Interviewer: Let's start with the surface the binder covers, on an Rrf2 family transcriptional regulator, an iron-sulfur cluster assembly transcription factor from Candidatus Hakubella thermalkaliphila. The sequence may be only one domain of it.
Target sequence: MKITTKVQYAVRALFDLAYHGGGGPAQIKEISKRQKISPRYLEQIFHQLKKADLLETKRGPRGGYSLKKPAGEITLSQIVETLEGPLELVPCLKPGSTKECSVEESCVAKLVWQELQDKMESHFNALNLEELCRRARDMGIKREIRHRYMYYI
Starting binder sequence: GEFDEDMSPEEEQKAFLEIYDEVKRRSGLSFDDDDDDDDDDDDDRDRFMEAVEKAFNEYLDEREAKLAS

Structure prediction before any mutation:
Amino acid sequence: MKITTKVQYAVRALFDLAYHGGGGPAQIKEISKRQKISPRYLEQIFHQLKKADLLETKRGPRGGYSLKKPAGEITLSQIVETLEGPLELVPCLKPGSTKECSVEESCVAKLVWQELQDKMESHFNALNLEELCRRARDMGIKREIRHRYMYYI
Amino acid sequence: GEFDEDMSPEEEQKAFLEIYDEVKRRSGLSFDDDDDDDDDDDDDRDRFMEAVEKAFNEYLDEREAKLAS
Repeated sequence: MKITTKVQYAVRALFDLAYHGGGGPAQIKEISKRQKISPRYLEQIFHQLKKADLLETKRGPRGGYSLKKPAGEITLSQIVETLEGPLELVPCLKPGSTKECSVEESCVAKLVWQELQDKMESHFNALNLEELCRRARDMGIKREIRHRYMYYI
Repeated sequence: GEFDEDMSPEEEQKAFLEIYDEVKRRSGLSFDDDDDDDDDDDDDRDRFMEAVEKAFNEYLDEREAKLAS
């Protein structure tokens, strides 16, 4: 199992918006340039995030995308679920599954996968955009456009 | 890690852009992609983005099924 390109780009772009953009408003082209993600691909990702109420938009020349919630309330779990749906390592872990398995009652492997999935969900729920920003500061990553957005935070 | 066997991030973006351009051509919409003063409540833009999302997800699903065979 791997994190999809869409999820990777979404996490990078949302971090960029929170860290360099102060939570917004920020334009797609600014984030696209810093993160080297196609503007059209990024716009598609942000459209999905807006539909999920993680982002909002503002019209006008100082407009763009903004976080709709505080950075500390936007978790990696929310981002993944919005873009790829609920985490499931194997089909038989799908919530509400009625899929029959000939060895289900004796399937030790299912127990292992369920435990791993629970740990991954816990980890993703413990990480949010505010924590990513804190780690970036600890790493010494310099904010690139903070003067434009300093009065928003 | 190496994930070139599935599709690199660059390959995925190229596939997405090809689908984006085809959906835009079929839609007949003439909005400027680079315009910064977009209207967020534009129903045509929302329908376009939904069509692109659907087309791209179908492409990814078909590719994944092909690789799993």
What does that surface look like?

Designer: Much of it is helix: target Thr5, Lys6 and Tyr9 in one stretch, and Pro39 to Lys51 in another. Strand residues such as Thr57 and loop residues such as Lys2 and Arg59 complete it. It mixes positive charge (Lys2, Arg40, Lys51, Arg59) with the ring of Tyr41 and one notable acid, Glu43. The structures here are computed, and each design's effect is judged from them, not from measured binding.

Interviewer: And how does the starting binder meet it?

Designer: Helix 1 sets Phe16 against Arg40, Tyr41 and Gln44, with Glu12 and Gln13 hydrogen-bonding nearby. Helix 3 brings Met49 to Glu43, Gln44 and His47, while Glu50 and Glu53 pair with Lys51. Binder acids also reach Lys2, Arg40 and Arg59.

Interviewer: The first edit is Gly1→Ser, at the very start of the chain. What happens?

Designer: Predicted binding is essentially unchanged, so the reference stays. Neither Gly1 nor Ser1 has a steady target contact, which probably explains the indifference.

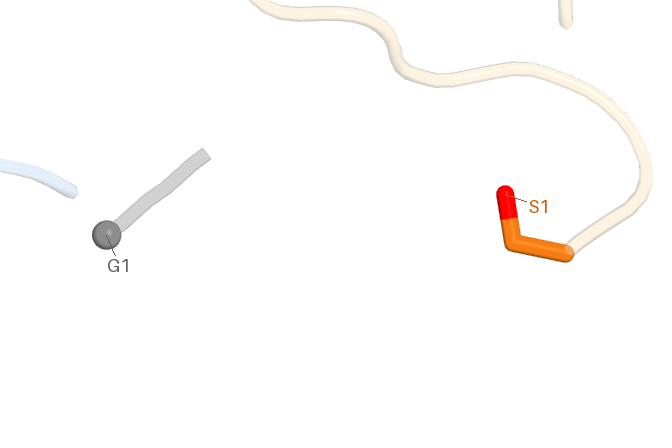
Gly1→Ser, with the old side chain in gray and the new one in orange; no target residue is close enough to be drawn. Each close-up shows one of several predicted models, with close polar atoms joined by dashes; the text counts only contacts that most of the models share.

Interviewer: Next, Glu12→Val on helix 1.

Designer: That is a predicted loss, and the reference is kept. Glu12 hydrogen-bonds to target Thr5 and Tyr41 and lies against both. With Val12 the model finds no reliable pose, so its contacts can't be read. A likely reason is that valine's side chain cannot hydrogen-bond to these polar partners.

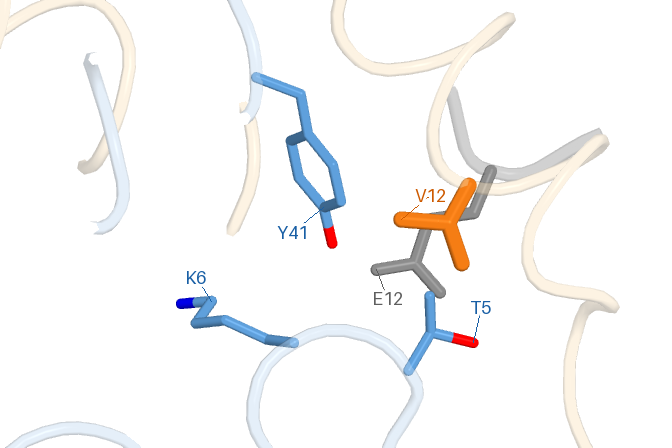
Glu12→Val laid onto the earlier design's pose, near target Thr5, Lys6 and Tyr41.

Interviewer: Now three edits arrive together: Asp40→Pro in a loop, plus Asp46→Gly and Met49→Leu on helix 3.

Designer: Together they are predicted to boost binding, and this design becomes the reference. Pro40 now rests against Thr57, where Asp40 only grazed Arg59. Gly46, like Asp46, makes slight contact with His47. Leu49 keeps Glu43, His47 and its backbone hydrogen bond to Gln44, but loses side-chain packing on Gln44. The gain belongs to the set; nothing here separates the three.

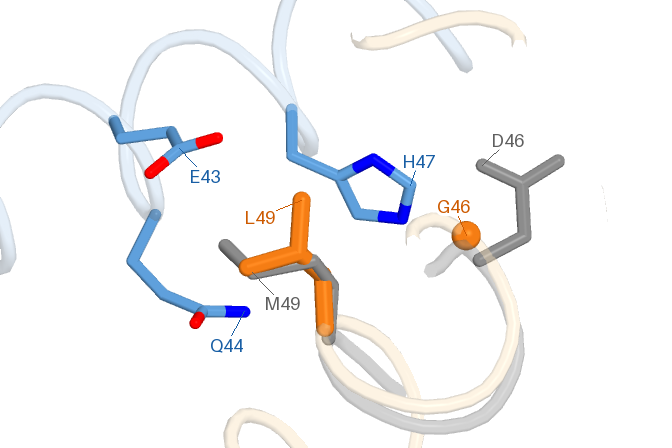
Met49→Leu and Asp46→Gly beside target Glu43, Gln44 and His47.

Interviewer: Glu50→Asp, also on helix 3, keeps the charge but shortens the side chain. Does that matter?

Designer: Yes, it brings a predicted gain, and Asp50 joins the reference. Both acids hydrogen-bond to His47 and form a salt bridge with Lys51. Asp50 gives up some packing, so the contacts don't show why it does better, only that the shorter acid keeps the key polar links.

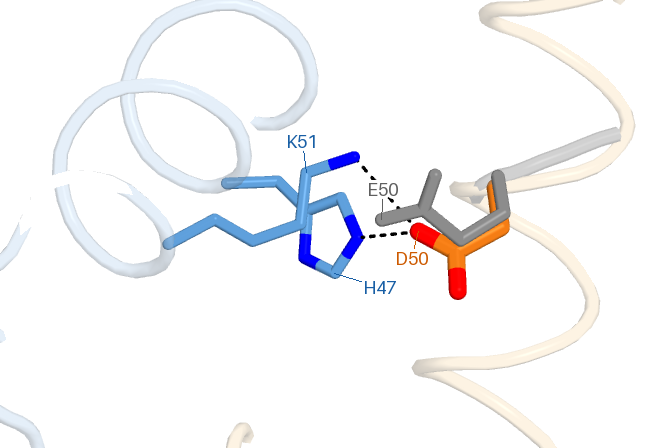
Glu50→Asp facing target His47 and Lys51.

Interviewer: Phe16→Tyr, in the middle of helix 1, adds a hydroxyl to the ring. What follows?

Designer: No real change is predicted, and Phe16 stays. Tyr16 covers the same Arg40, Tyr41 and Gln44 and adds a hydrogen bond to Gln44, while Gln13 gains contact with Ser38. Perhaps the cost of burying the hydroxyl offsets the new bond.

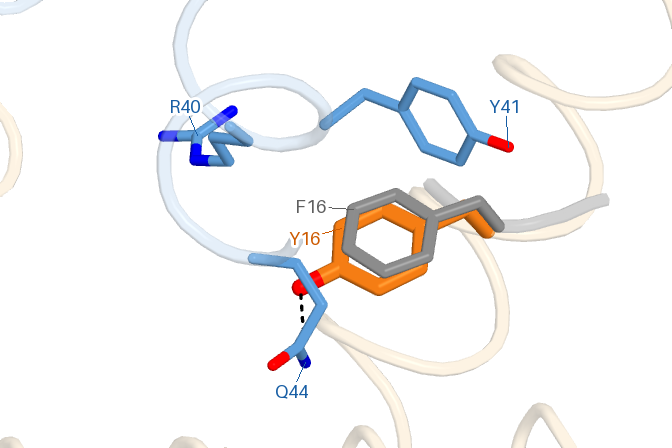
Phe16→Tyr against target Arg40, Tyr41 and Gln44.

Interviewer: One turn along the same helix, Tyr20→Thr.

Designer: This edit is predicted to diminish binding, so it is dropped. Tyr20 lays its ring against Arg40, whereas Thr20 hardly reaches it. The smaller side chain probably leaves that arginine less covered.

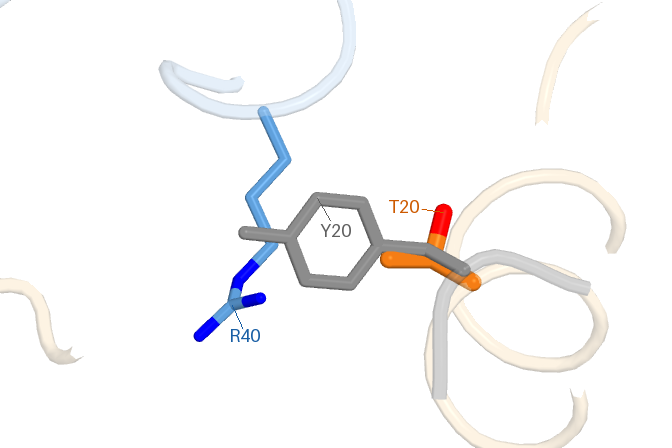
Tyr20→Thr beside target Arg40.

Interviewer: Phe3→Gln puts a polar residue in the N-terminal loop. How does it fare?

Designer: It comes out level with the reference, which stands. Position 3 has no steady target contact with either residue. Binder Asp6 does gain packing on Lys2, but without a visible benefit.

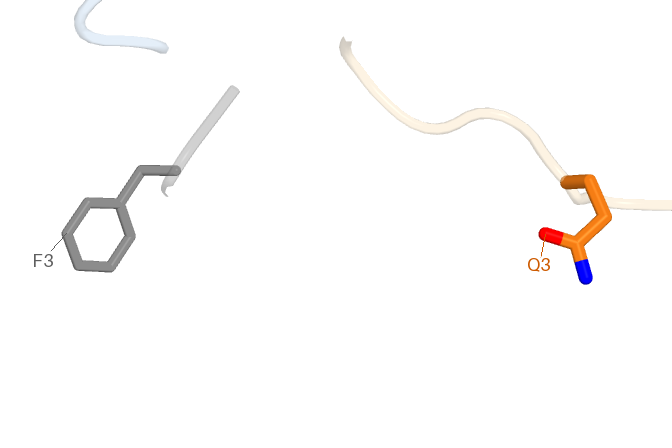
Phe3→Gln in the N-terminal loop, with no target residue close enough to be drawn.

Interviewer: Back to helix 3, with Leu49→Gly, which removes the side chain altogether.

Designer: A large predicted loss, and Leu49 remains. Gly49 still makes the backbone hydrogen bond to Gln44, but the contact with Glu43 and His47 is gone. The missing hydrophobic bulk is the likely cause, since the backbone link survives.

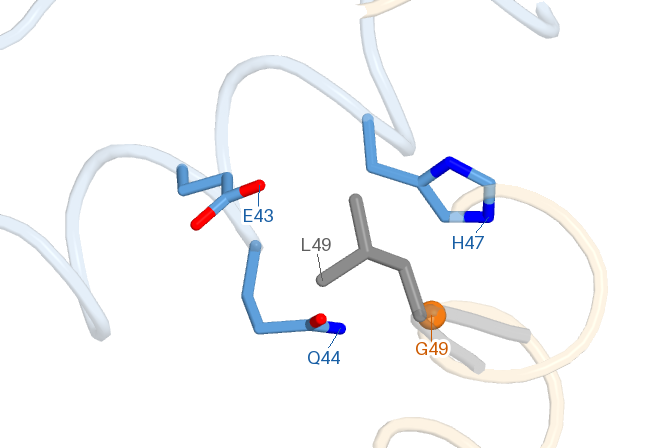
Leu49→Gly near target Glu43, Gln44 and His47.

Interviewer: Phe16→Ile trades the ring for a branched aliphatic side chain. Is that enough?

Designer: No, binding is predicted to fall heavily, and Phe16 stays. The model gives no trustworthy pose for Ile16, so the new contacts are unknown. Ile16 is still hydrophobic, which suggests that the flat aromatic ring matters beside Arg40, Tyr41 and Gln44.

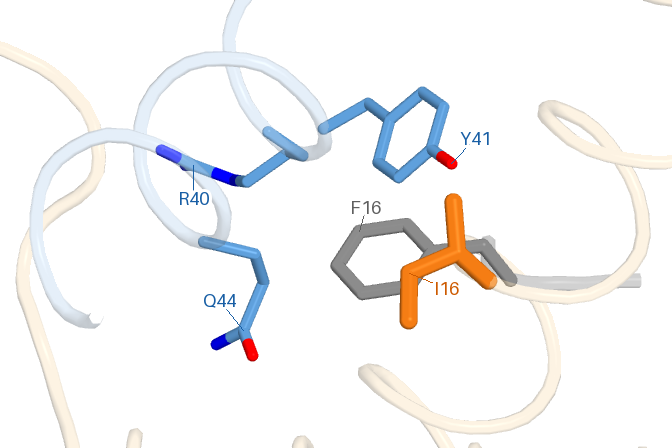
Phe16→Ile at target Arg40, Tyr41 and Gln44.

Interviewer: Position 49 again, now Leu49→Gln, similar in reach but polar.

Designer: There is a predicted loss, so leucine is retained. Gln49 holds every contact Leu49 had and even adds a hydrogen bond to Glu43. Presumably that bond doesn't repay the cost of putting a polar group where a hydrophobic one sat.

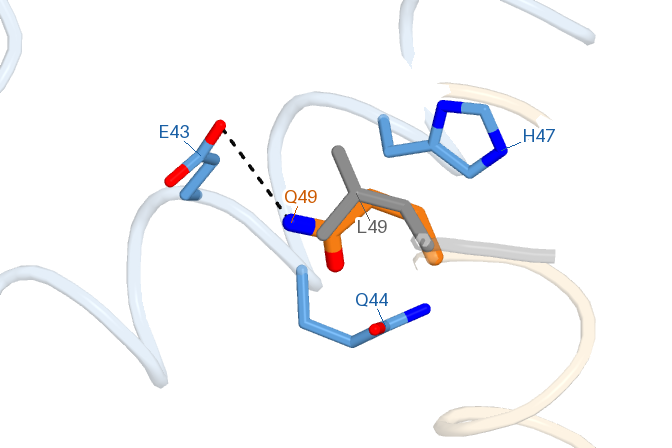
Leu49→Gln near target Glu43, Gln44 and His47.

Interviewer: Glu5→Asp is a like-for-like swap of acids in the N-terminal loop. Any effect?

Designer: None to speak of in the predictions, and the reference is unchanged. Neither acid holds a steady target contact, so shortening the side chain has little to disturb.

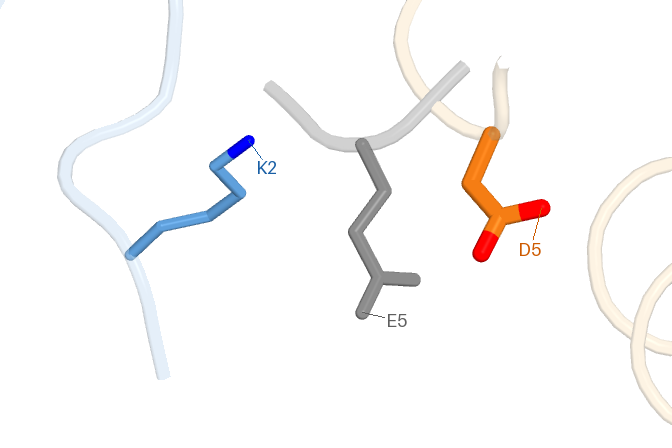
Glu5→Asp in the loop near target Lys2.

Interviewer: Asp39→Gln, in the loop between helices 2 and 3, removes a negative charge.

Designer: Predicted binding holds steady, and Asp39 stays. Asp39 has a salt bridge with Arg59, and Gln39 merely brushes that residue. Asp6 picks up contact with Lys2, though whether this compensates is unclear. The Arg59 bridge may simply contribute little.

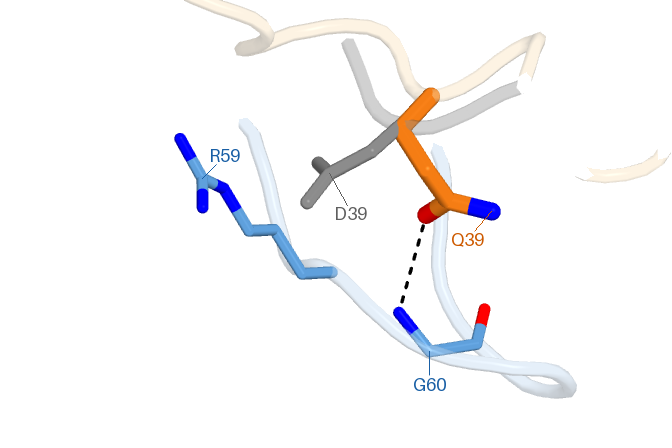
Asp39→Gln near target Arg59 and Gly60.

Interviewer: On helix 2, Asp34→Glu lengthens an acid.

Designer: The design matches the reference without displacing it. Asp34 makes only marginal contact with Lys29, and Glu34 makes none that lasts, so the interface probably has little at stake here.

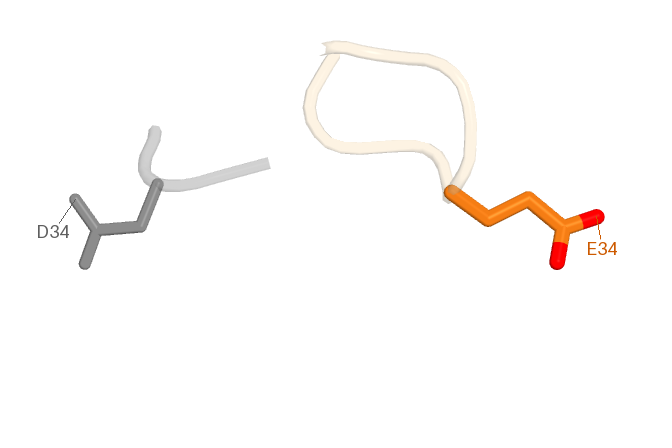
Asp34→Glu on helix 2, with no target residue close enough to be drawn.

Interviewer: Asp36→Ile, on the same helix, swaps charge for a hydrophobic side chain. What does that do?

Designer: It gives a predicted gain, and Ile36 enters the reference. Asp36 had no steady partner, while Ile36 settles against Ile28, Pro39, Arg40 and Glu43. Neighboring Asp37 also gains contact with Gln27 and Ile28, including a hydrogen bond to the backbone of Ile28. Glu12 loses its packing on Tyr41. The new hydrophobic contact, with Ile28 and Pro39 especially, plausibly drives the gain.

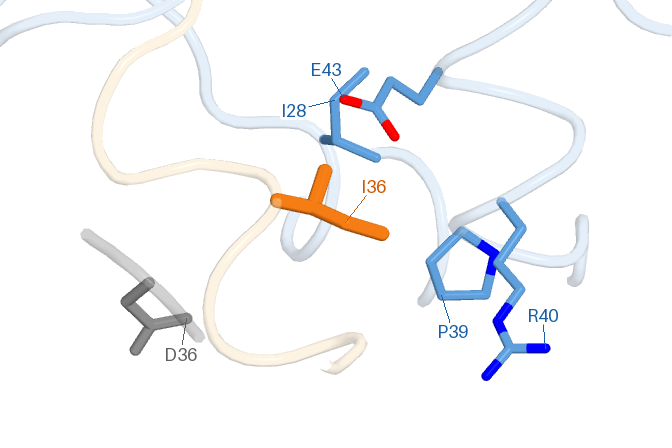
Asp36→Ile against target Ile28, Pro39, Arg40 and Glu43.

Interviewer: Phe16→Trp offers a larger ring at a familiar position.

Designer: The prediction is a draw, and Phe16 remains. Trp16 touches the same three residues. Elsewhere, hydrogen bonds from Glu12 to Tyr41 and from Gln13 to Tyr9 disappear, as does the Glu53 salt bridge with Lys51; the backbone of Gly46 gains one to His47. An aromatic ring seems to be what counts, more than its size.

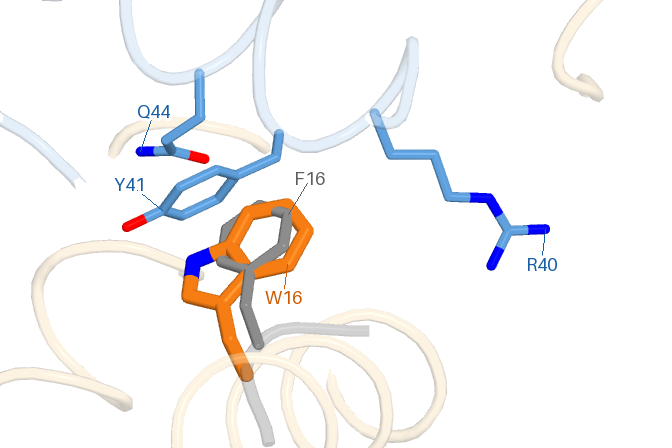
Phe16→Trp against target Arg40, Tyr41 and Gln44.

Interviewer: Gln13→Val, on helix 1, gives up a side chain that hydrogen-bonds. What is the result?

Designer: The edit is predicted to boost binding, and Val13 is carried forward. Gln13 hydrogen-bonds to Tyr9 and to the backbone of Ser38, and touches Tyr9 and Tyr41. Val13 keeps only Tyr41. The contact list alone would not forecast a gain; perhaps a small hydrophobic residue is simply more at ease beside that ring.

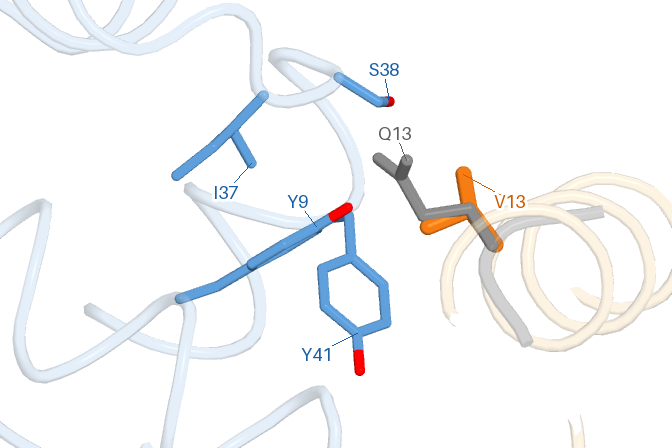
Gln13→Val near target Tyr9, Ile37, Ser38 and Tyr41.

Interviewer: Phe16→Ile returns, now with Ile36 and Val13 in the reference. Does the new setting change the answer?

Designer: It doesn't: the predicted loss is again large, and Phe16 is kept. Once more no dependable pose emerges. The added hydrophobic residues evidently don't make up for the missing ring.

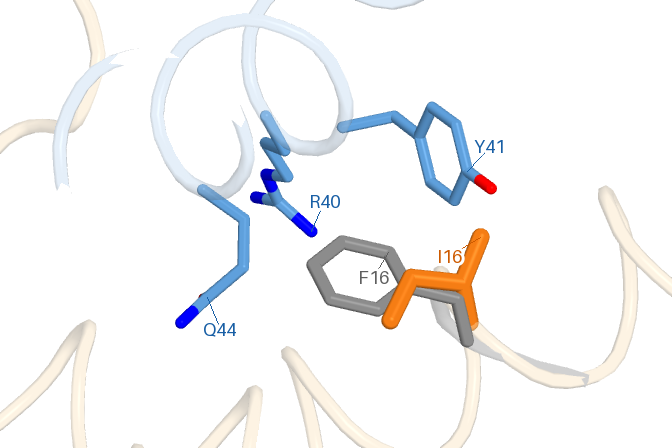
Phe16→Ile laid onto the earlier design's pose, at target Arg40, Tyr41 and Gln44.

Interviewer: Another set of three: Ile36→Arg on helix 2, with Arg45→Val and Val52→Ile on helix 3.

Designer: Together they bring a large predicted loss, and the reference stands. Ile36 lies against Ile28, Pro39, Arg40 and Glu43, Arg45 pairs with Glu43, and Val52 touches Gln44. The triple edit yields no credible pose. Arg36 would put positive charge near Arg40, and Val45 cannot pair with Glu43; either could hurt, but the blame can't be divided.

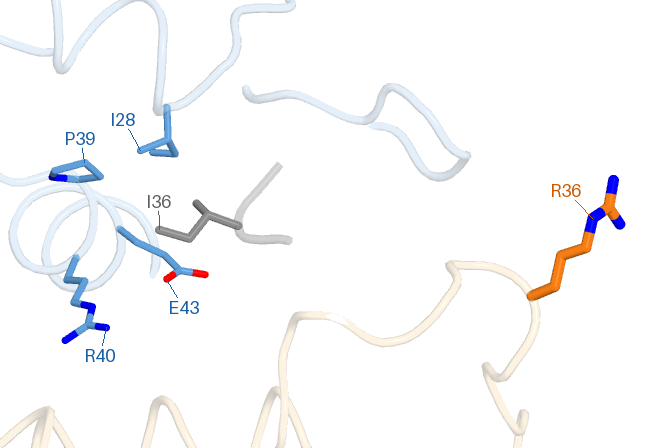
Ile36→Arg laid onto the earlier design's pose, near target Ile28, Pro39, Arg40 and Glu43.

Interviewer: Which design finishes as the overall best?

Designer: The one carrying Val13, Ile36, Pro40, Gly46, Leu49 and Asp50, with a large predicted gain over the start and a confidently modelled interface.
Final binder sequence: GEFDEDMSPEEEVKAFLEIYDEVKRRSGLSFDDDDIDDDPDDDDRGRFLDAVEKAFNEYLDEREAKLAS

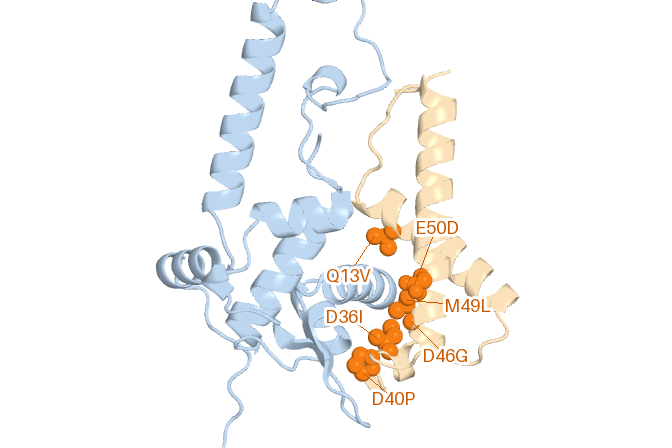
The whole final complex, with the target in pale blue, the binder in pale orange and the changed side chains as orange spheres.

Interviewer: So what does this target want from a binder?

Designer: The predictions favor an aromatic residue at 16, over Arg40, Tyr41 and Gln44: Phe, Tyr and Trp rank alike, and Ile fails twice. They favor Tyr over Thr at 20, against Arg40. Position 49 wants a hydrophobic side chain by Glu43 and His47, since Gly and Gln both lose; whether Leu beats Met is unsettled, because that edit came with two others. Ile36 and Val13 are favored over the polar residues they replace.

Interviewer: And the charged positions?

Designer: Keep an acid at 12 for Thr5 and Tyr41, and at 50 for His47 and Lys51, where Asp is preferred to Glu. Arg45 opposite Glu43 looks sensible but was never tested alone. Not every salt bridge pays, as Asp39 shows, and positions 1, 3, 5 and 34 tolerate the edits tried. What to avoid is losing the ring at 16, emptying or polarizing 49, or trusting a count of hydrogen bonds over the fit of the hydrophobic core.